# Fitting a minibinder to an integron gene cassette protein

The surface covered on this target, a bacterial integron gene cassette protein, includes an acidic helix with an exposed phenylalanine, an acidic loop, and neighboring strands and loops bearing aromatic and basic side chains.

Target sequence: MTIDTSGKWWVGSEPTDIGEYLEAYGADNAEVHDFRLARCKCGSISFLLDADDDEGVARRTCTVCGSEHLICDSAEFWDEAQPERWACTECGSEAANIGVGFSIYPERDGVRWLYVGVRCAACGVLGCFAGWKVGTSDSMDLLDKV

Starting binder, a helical protein of 77 residues: GPELRAKFRQIYEALLAEFGDELRAEAEEPYDEEAFARLVEKHRPRIPADAARYYDQFTDEERARLVKYVLRKAAQP

Predicted complex (target, then binder):
Amino acid sequence: MTIDTSGKWWVGSEPTDIGEYLEAYGADNAEVHDFRLARCKCGSISFLLDADDDEGVARRTCTVCGSEHLICDSAEFWDEAQPERWACTECGSEAANIGVGFSIYPERDGVRWLYVGVRCAACGVLGCFAGWKVGTSDSMDLLDKV
Amino acid sequence: GPELRAKFRQIYEALLAEFGDELRAEAEEPYDEEAFARLVEKHRPRIPADAARYYDQFTDEERARLVKYVLRKAAQP
């Protein structure tokens, strides 16, 4: 209802539409069980995003206050990465809402996979820019590190 | 210490080379340090002796980090 799926790209009208998009994105790989929208301590939900999908890292930079945050478990792998800056394929904006979808092992024993999803802040196009396996039992705290 | 950290890459590359395929197979439960240690012991005769010795000297925190690295690298294309 809030997502337009009629075009080449899905378009969300709300930042939380990223969650539904990621559920569809992960349906044939690792099912998404939980979703968290990234929010800067300053209150903004608009970010620049740098990620390396092969290494499995992502960093958000608040477009309002400039604060940088390494998403989830990215800090441990960041120094070896070659990140690329996200830009909207439709309008070229580099500003996005960001959310993370999590695939969770049974009994909530840990995070299996995570997906870093975006909604273009200018035009609403939804996408997934990076995703990686977590796989460890001590990983449920990552839901609070978006 | 610092010498063990300088060896960290060498150790996870050796472990990944030895049992990376086993880690790529989908598991029903996440890996903890004990499950990972069981894999190390299962494959120990084929792990280079210096890598195994450094692994045995890791702290619990270093082993936890190593599990994360080996899983991440095993999942990469």
């Amino acid at each position: 209802m809030t997502i337009d799926t009629s075009g080449k790209w899905w378009v969300g009208s709300e930042p939380t539409d990223i969650g539904e998009y990621l559920e569809a994105y992960g349906a044939d790989n690792a099912e998404v069980h939980d979703f968290r929208l990234a929010r800067c301590k300053c209150g903004s939900i608009s970010f620049l995003l740098d990620a390396d999908d092969d290494e499995g890292v992502a960093r958000r930079t608040c477009t309002v206050c400039g604060s940088e945050h390494l998403i989830c478990d990215s800090a441990e792998f960041w120094d070896e990465a070659q990140p690329e800056r996200w830009a909207c394929t439709e309008c070229g904006s580099e500003a996005a809402n960001i959310g993370v979808g999590f695939s969770i092992y049974p009994e909530r024993d840990g995070v299996r996979w995570l997906y870093v999803g975006v909604r273009c802040a200018a035009c609403g196009v939804l996408g997934c820019f990076a995703g990686w396996k977590v796989g460890t039992s001590d990983s449920m705290d990552l839901l609070d590190k978006v | 210490g610092p010498e063990l950290r300088a060896k960290f890459r060498q150790i996870y590359e050796a472990l990944l080379a030895e049992f990376g395929d086993e880690l790529r197979a989908e598991a029903e439960e996440p890996y903890d340090e004990e499950a990972f240690a069981r894999l190390v012991e299962k494959h120990r005769p084929r792990i280079p002796a210096d890598a195994a010795r450094y692994y045995d000297q890791f702290t619990d925190e270093e082993r936890a980090r190593l599990v994360k690295y080996v899983l991440r690298k095993a999942a990469q294309p």

All structures and outcomes here come from computation, not experiment. Residues belong to the binder unless assigned to the target.

## The loop after helix 2 and the face of helix 5

Problem: What do E29->L, P30->N and K68->M do to the starting design?

Solution: It ranks far lower. Originally, loop residue E29 grazes target Y105, P30 rests against target Y105, D109, T136 and S137, and K68 in helix 5 forms a salt bridge with target E76. Losing proline's rigidity or lysine's charge may hurt, but the variant cannot be placed reliably.

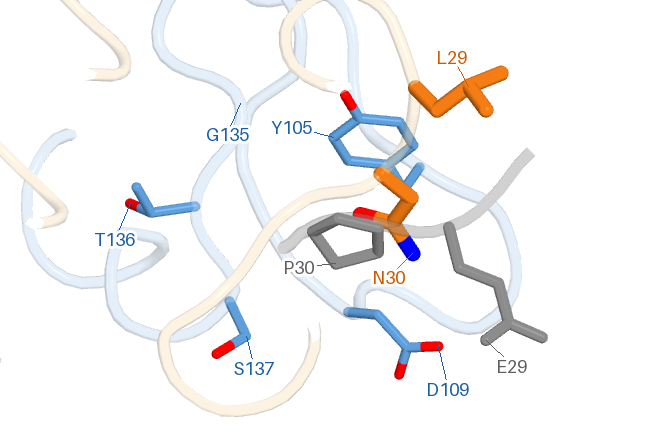
P30->N and E29->L are overlaid on the earlier pose, old side chains gray and new ones orange, with target Y105, D109 and T136 in blue. The close-ups each come from a single predicted structure, whose polar contacts are dashed; the description keeps to bonds found in a majority of the models.

Problem: How do K68->E and R72->L fare?

Solution: They rank far lower, with no dependable pose. In the starting design, R72 pairs with target D73, lies against target F77 and W132, and hydrogen-bonds to the target backbone at G56 and K133. Leucine's side chain cannot supply those polar contacts, and E68 may repel target E76.

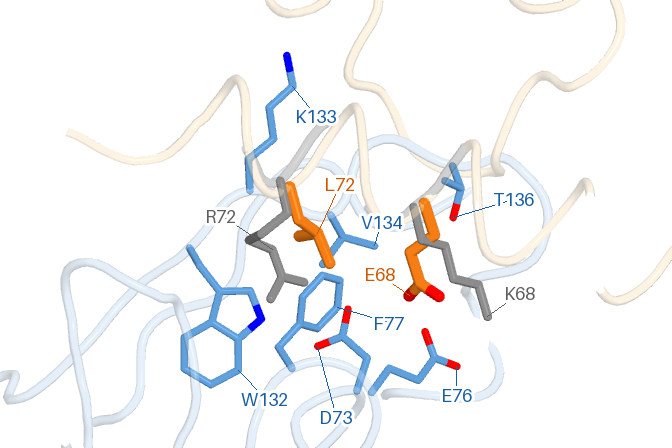
R72->L and K68->E are overlaid near target D73, E76 and F77.

Problem: What about A27->W, K68->Y and R72->V?

Solution: This trial ranks far lower, and its geometry is uncertain. A27 in helix 2 starts with a backbone hydrogen bond to target R112. Tryptophan could crowd that spot, while the other mutations remove positive charges facing target acids.

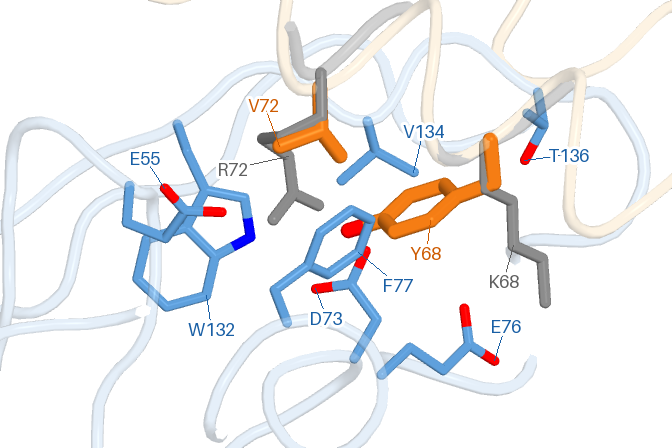
R72->V and K68->Y are overlaid beside target D73, E76 and W132.

Problem: What follows from E28->D and Y31->F in the loop?

Solution: The ranking is about level, so the starting design stays. Either acid at 28 only brushes the target. F31 keeps the backbone hydrogen bond to target G135 but loses that to target S137, suggesting that the latter is dispensable.

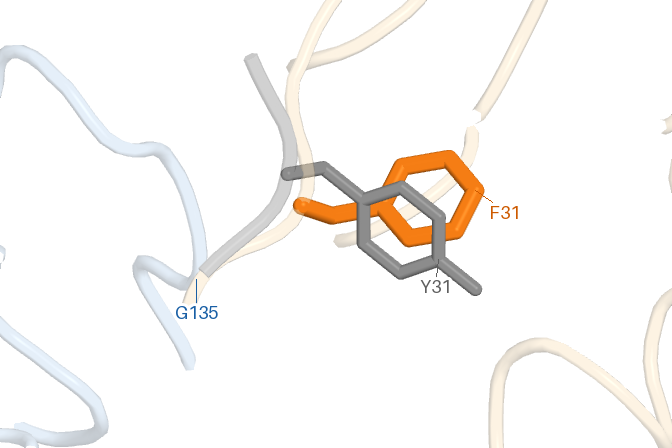
Y31->F appears with target G135.

Problem: Where do E29->D, K68->R and A75->G leave the design?

Solution: It ranks lower, without a trustworthy pose to explain why. Charges are preserved, but glycine removes the methyl group that A75 sets against target K133 and may loosen helix 5.

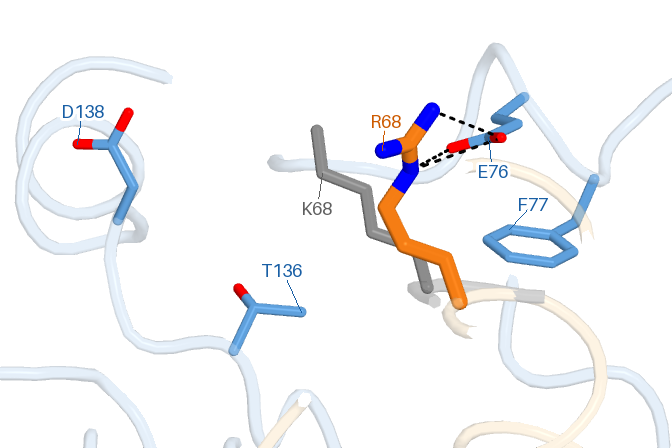
K68->R is drawn with target E76 and F77.

## Helix 5 and the tail

Problem: What happens with R72->K and Q76->K?

Solution: The pair ranks higher and gives the best design so far. Q76 in the tail hydrogen-bonds to the backbone of target D54, whereas K76 reaches the backbones of target D53 and G131 and adds a salt bridge to that aspartate. K72 stays against target F77 and W132 and bonds to the target backbone at E55 and G56. Lysine plausibly suits this pocket of oxygen atoms well enough to offset lost salt bridges to target D73 and E80.

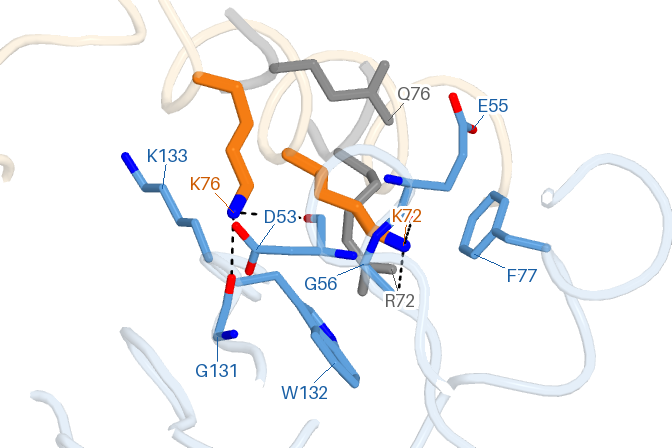
R72->K and Q76->K are shown among target D53, E55, G56 and G131.

Problem: How does this design respond to P30->N and K72->Q?

Solution: It ranks far lower and has no convincing placement. Neutral glutamine may suit the backbone oxygens of target E55 and G56 less than lysine does, but the simultaneous loss of the loop's proline prevents assigning blame.

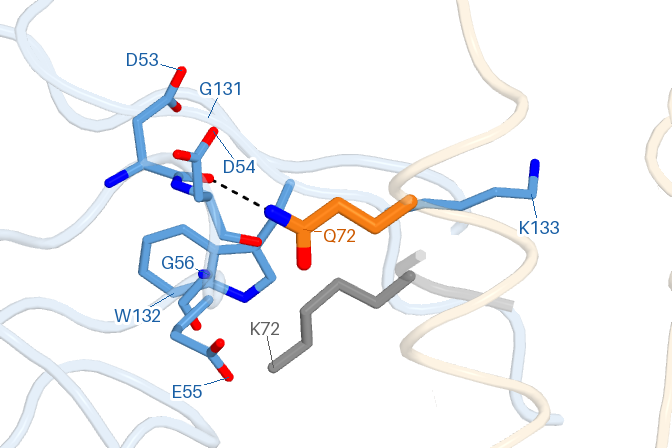
K72->Q appears near target E55, G56 and W132.

Problem: What comes of R65->K and L71->F in helix 5?

Solution: A higher ranking carries both forward. K65 retains arginine's contact with target F77 and adds a salt bridge to target E80, while residue 71 shifts from target G135 to target K133. E29 and Y31 also gain contacts with that lysine. Either the charge pairing or the repacking could account for the gain.

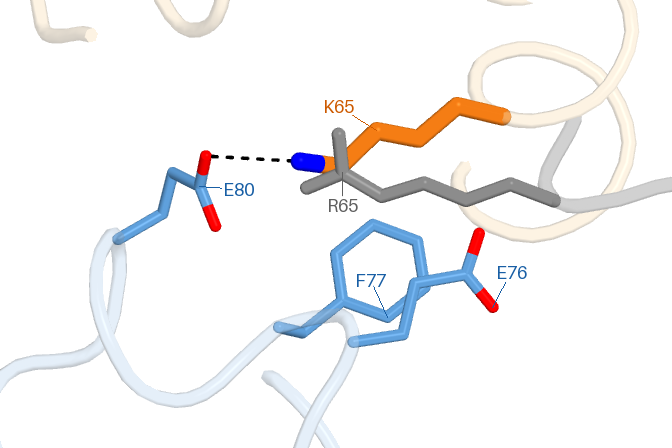
R65->K is shown with target E76, F77 and E80.

## The entrance to the loop

Problem: What is the effect of A27->V and E28->I?

Solution: The variant ranks far lower, its position unresolved. In the best design so far, A27's backbone bonds to target K133 and E28 pairs with target R112. Isoleucine cannot form that salt bridge, and branching close to the backbone may distort this turn.

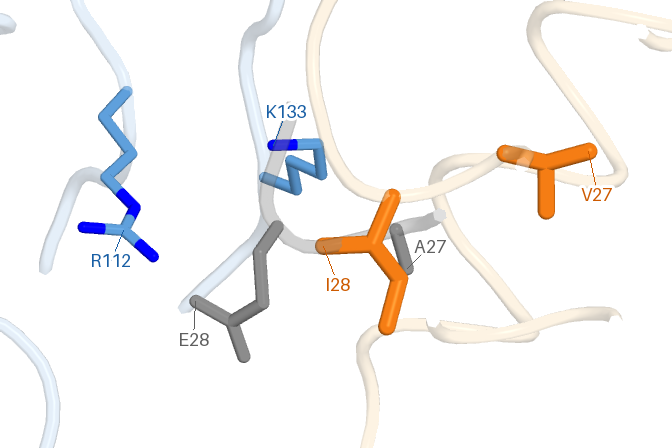
E28->I and A27->V appear beside target R112 and K133.

Problem: How do E28->D, A52->L and D60->P compare?

Solution: They rank higher, and all are kept. D28 trades the salt bridge with target R112 for a backbone hydrogen bond to target Y105, while K65 gains packing against target E76. Positions 52 in helix 4 and 60 in helix 5 make no lasting target contact before or after. They might influence the fold, but no mutation can be credited alone.

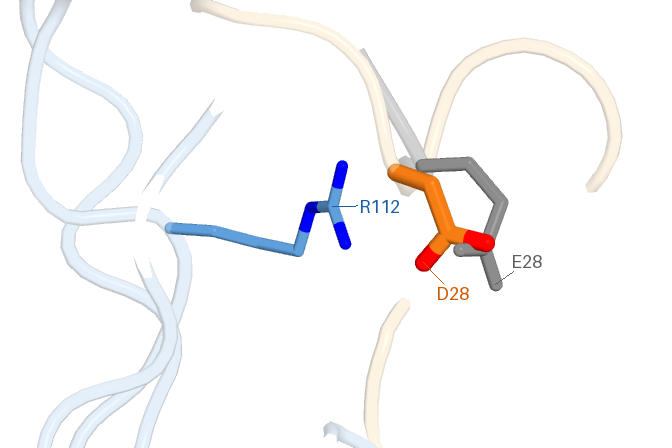
E28->D is drawn with target R112.

## The target's acidic patches and neighboring strand

Problem: What do R5->D and K76->E change?

Solution: The design ranks far lower. In helix 1, D5 loses arginine's hydrogen bond to the backbone of target E80 and sits near target E55. E76 gives up lysine's bonds to target D53 and G131 and approaches target D54. Repulsion between acids is a likely cause.

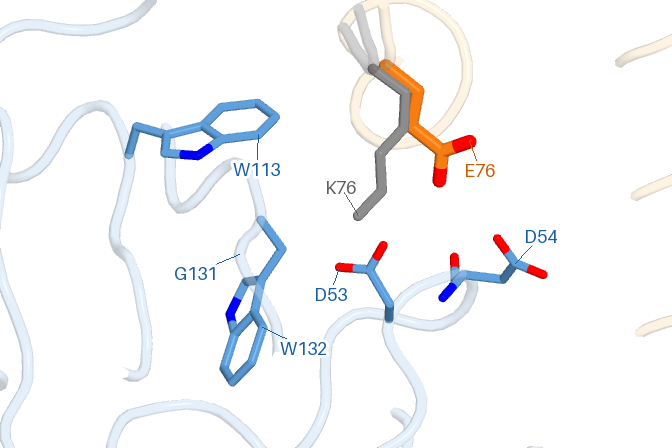
K76->E is shown near target D53, D54 and G131.

Problem: Where do K65->I and K72->N land?

Solution: They rank far lower. I65 touches target F77 and E80 but lacks the salt bridge. N72 exchanges contact with target F77 for target W132 and hydrogen-bonds to the target backbone at D53, D54 and K133. These new bonds apparently cannot make up for the lost charges and contacts.

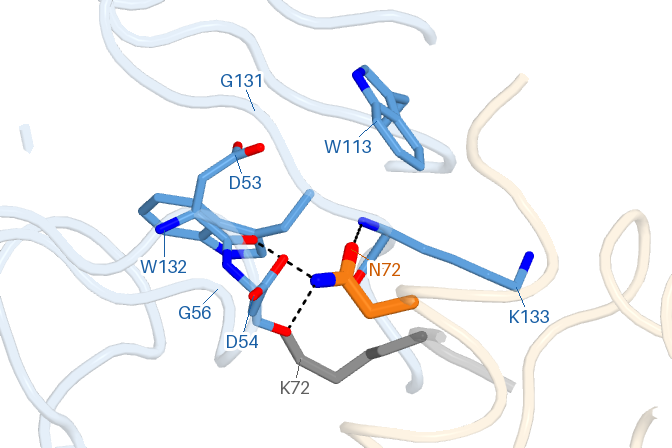
K72->N appears with target D53, D54, W132 and K133.

Problem: How does the loop take D28->Q and Y31->K?

Solution: The result ranks far lower. Q28 loses the backbone bond to target Y105. K31 preserves the hydrogen bonds to target V134 and G135, but not tyrosine's packing against target V134 and T136. Since phenylalanine is tolerated in an earlier trial, an aromatic ring may matter here.

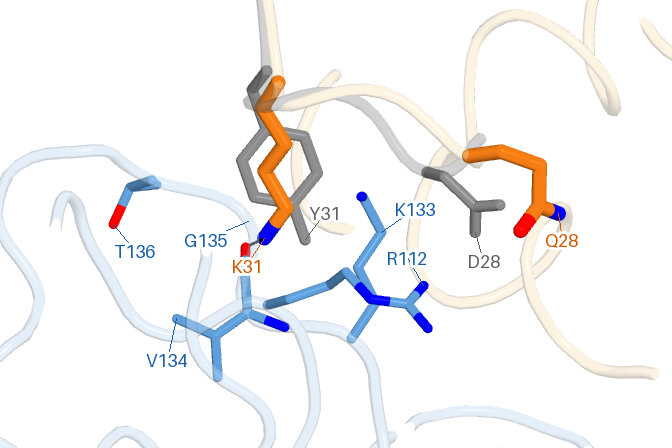
Y31->K and D28->Q are drawn with target R112, K133, V134 and G135.

Problem: What results from D21->G, V40->I and F71->D?

Solution: This combination ranks lower. D71 forms a salt bridge with target K133, which F71 now only skims, so the contacts do not explain the drop. Positions 21 and 40 have no stable target contact, though glycine could destabilize helix 2.

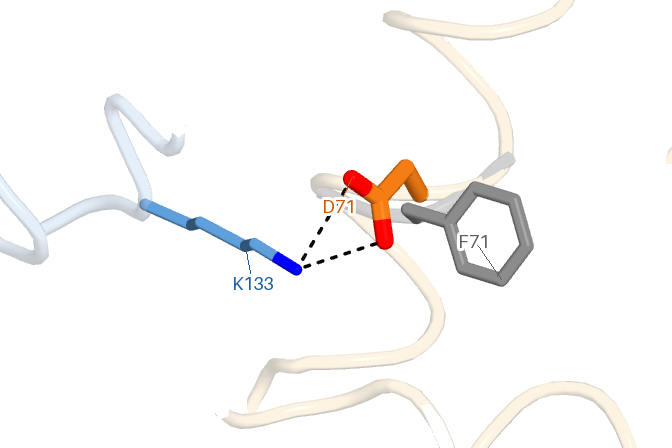
F71->D is shown beside target K133.

Problem: What if the mutations are F8->I and K68->F?

Solution: The ranking is far lower. In helix 1, I8 loses the contact F8 makes with target F77. F68 keeps lysine's packing and extends to target G135 and T136, but forfeits the salt bridge to target E76. Broader packing seems a poor substitute for those losses.

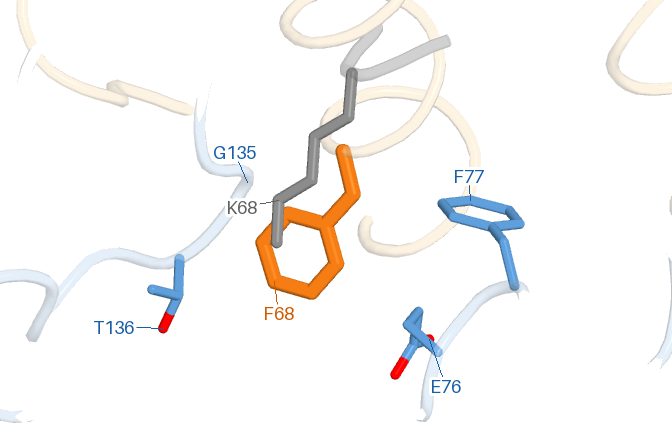
K68->F appears among target E76, F77, G135 and T136.

Problem: How do R5->Y and K76->L perform?

Solution: They rank far lower. Y5 still touches target E80 but no longer bonds to its backbone. L76 settles against target W113, abandoning target D53 and G131. As in the trial with acids at these positions, losing positively charged hydrogen-bond donors probably hurts.

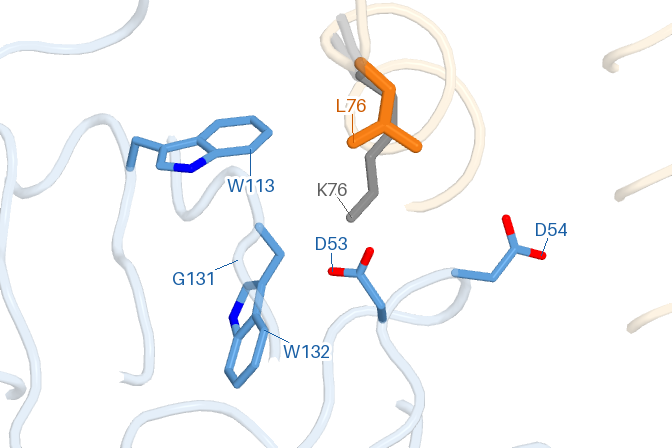
K76->L is drawn with target D53, W113 and G131.

## The whole interface

The best design overall ranks far higher than the start and has a confidently predicted interface. It carries E28->D, A52->L, D60->P, R65->K, L71->F, R72->K and Q76->K.

Final sequence: GPELRAKFRQIYEALLAEFGDELRAEADEPYDEEAFARLVEKHRPRIPADALRYYDQFTPEERAKLVKYVFKKAAKP

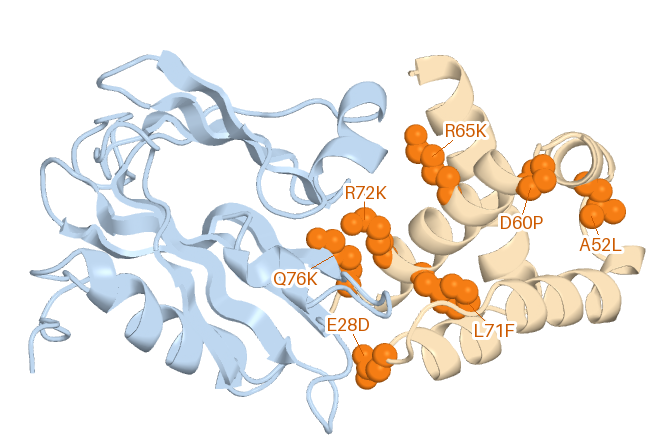
The final complex shows the target in pale blue, the binder in pale orange and the changed side chains as orange spheres.

Because every trial combines mutations, preferences at single positions remain inferences. The predictions favor lysines along helix 5 and the tail: K65 facing target E80, K68 facing target E76, K73 facing target D54 and E55, and K76 facing target D53. Around target F77, they favor the rings of F8 and Y69 together with the hydrocarbon stems of K65, K68 and K72.

At the loop, they favor a small A27, an acid at 28, proline at 30 and an aromatic residue at 31, with backbone hydrogen bonds to target Y105, K133 and G135. They disfavor acids facing the target's acidic patches, neutral replacements for the interface lysines, and bulky side chains at 27.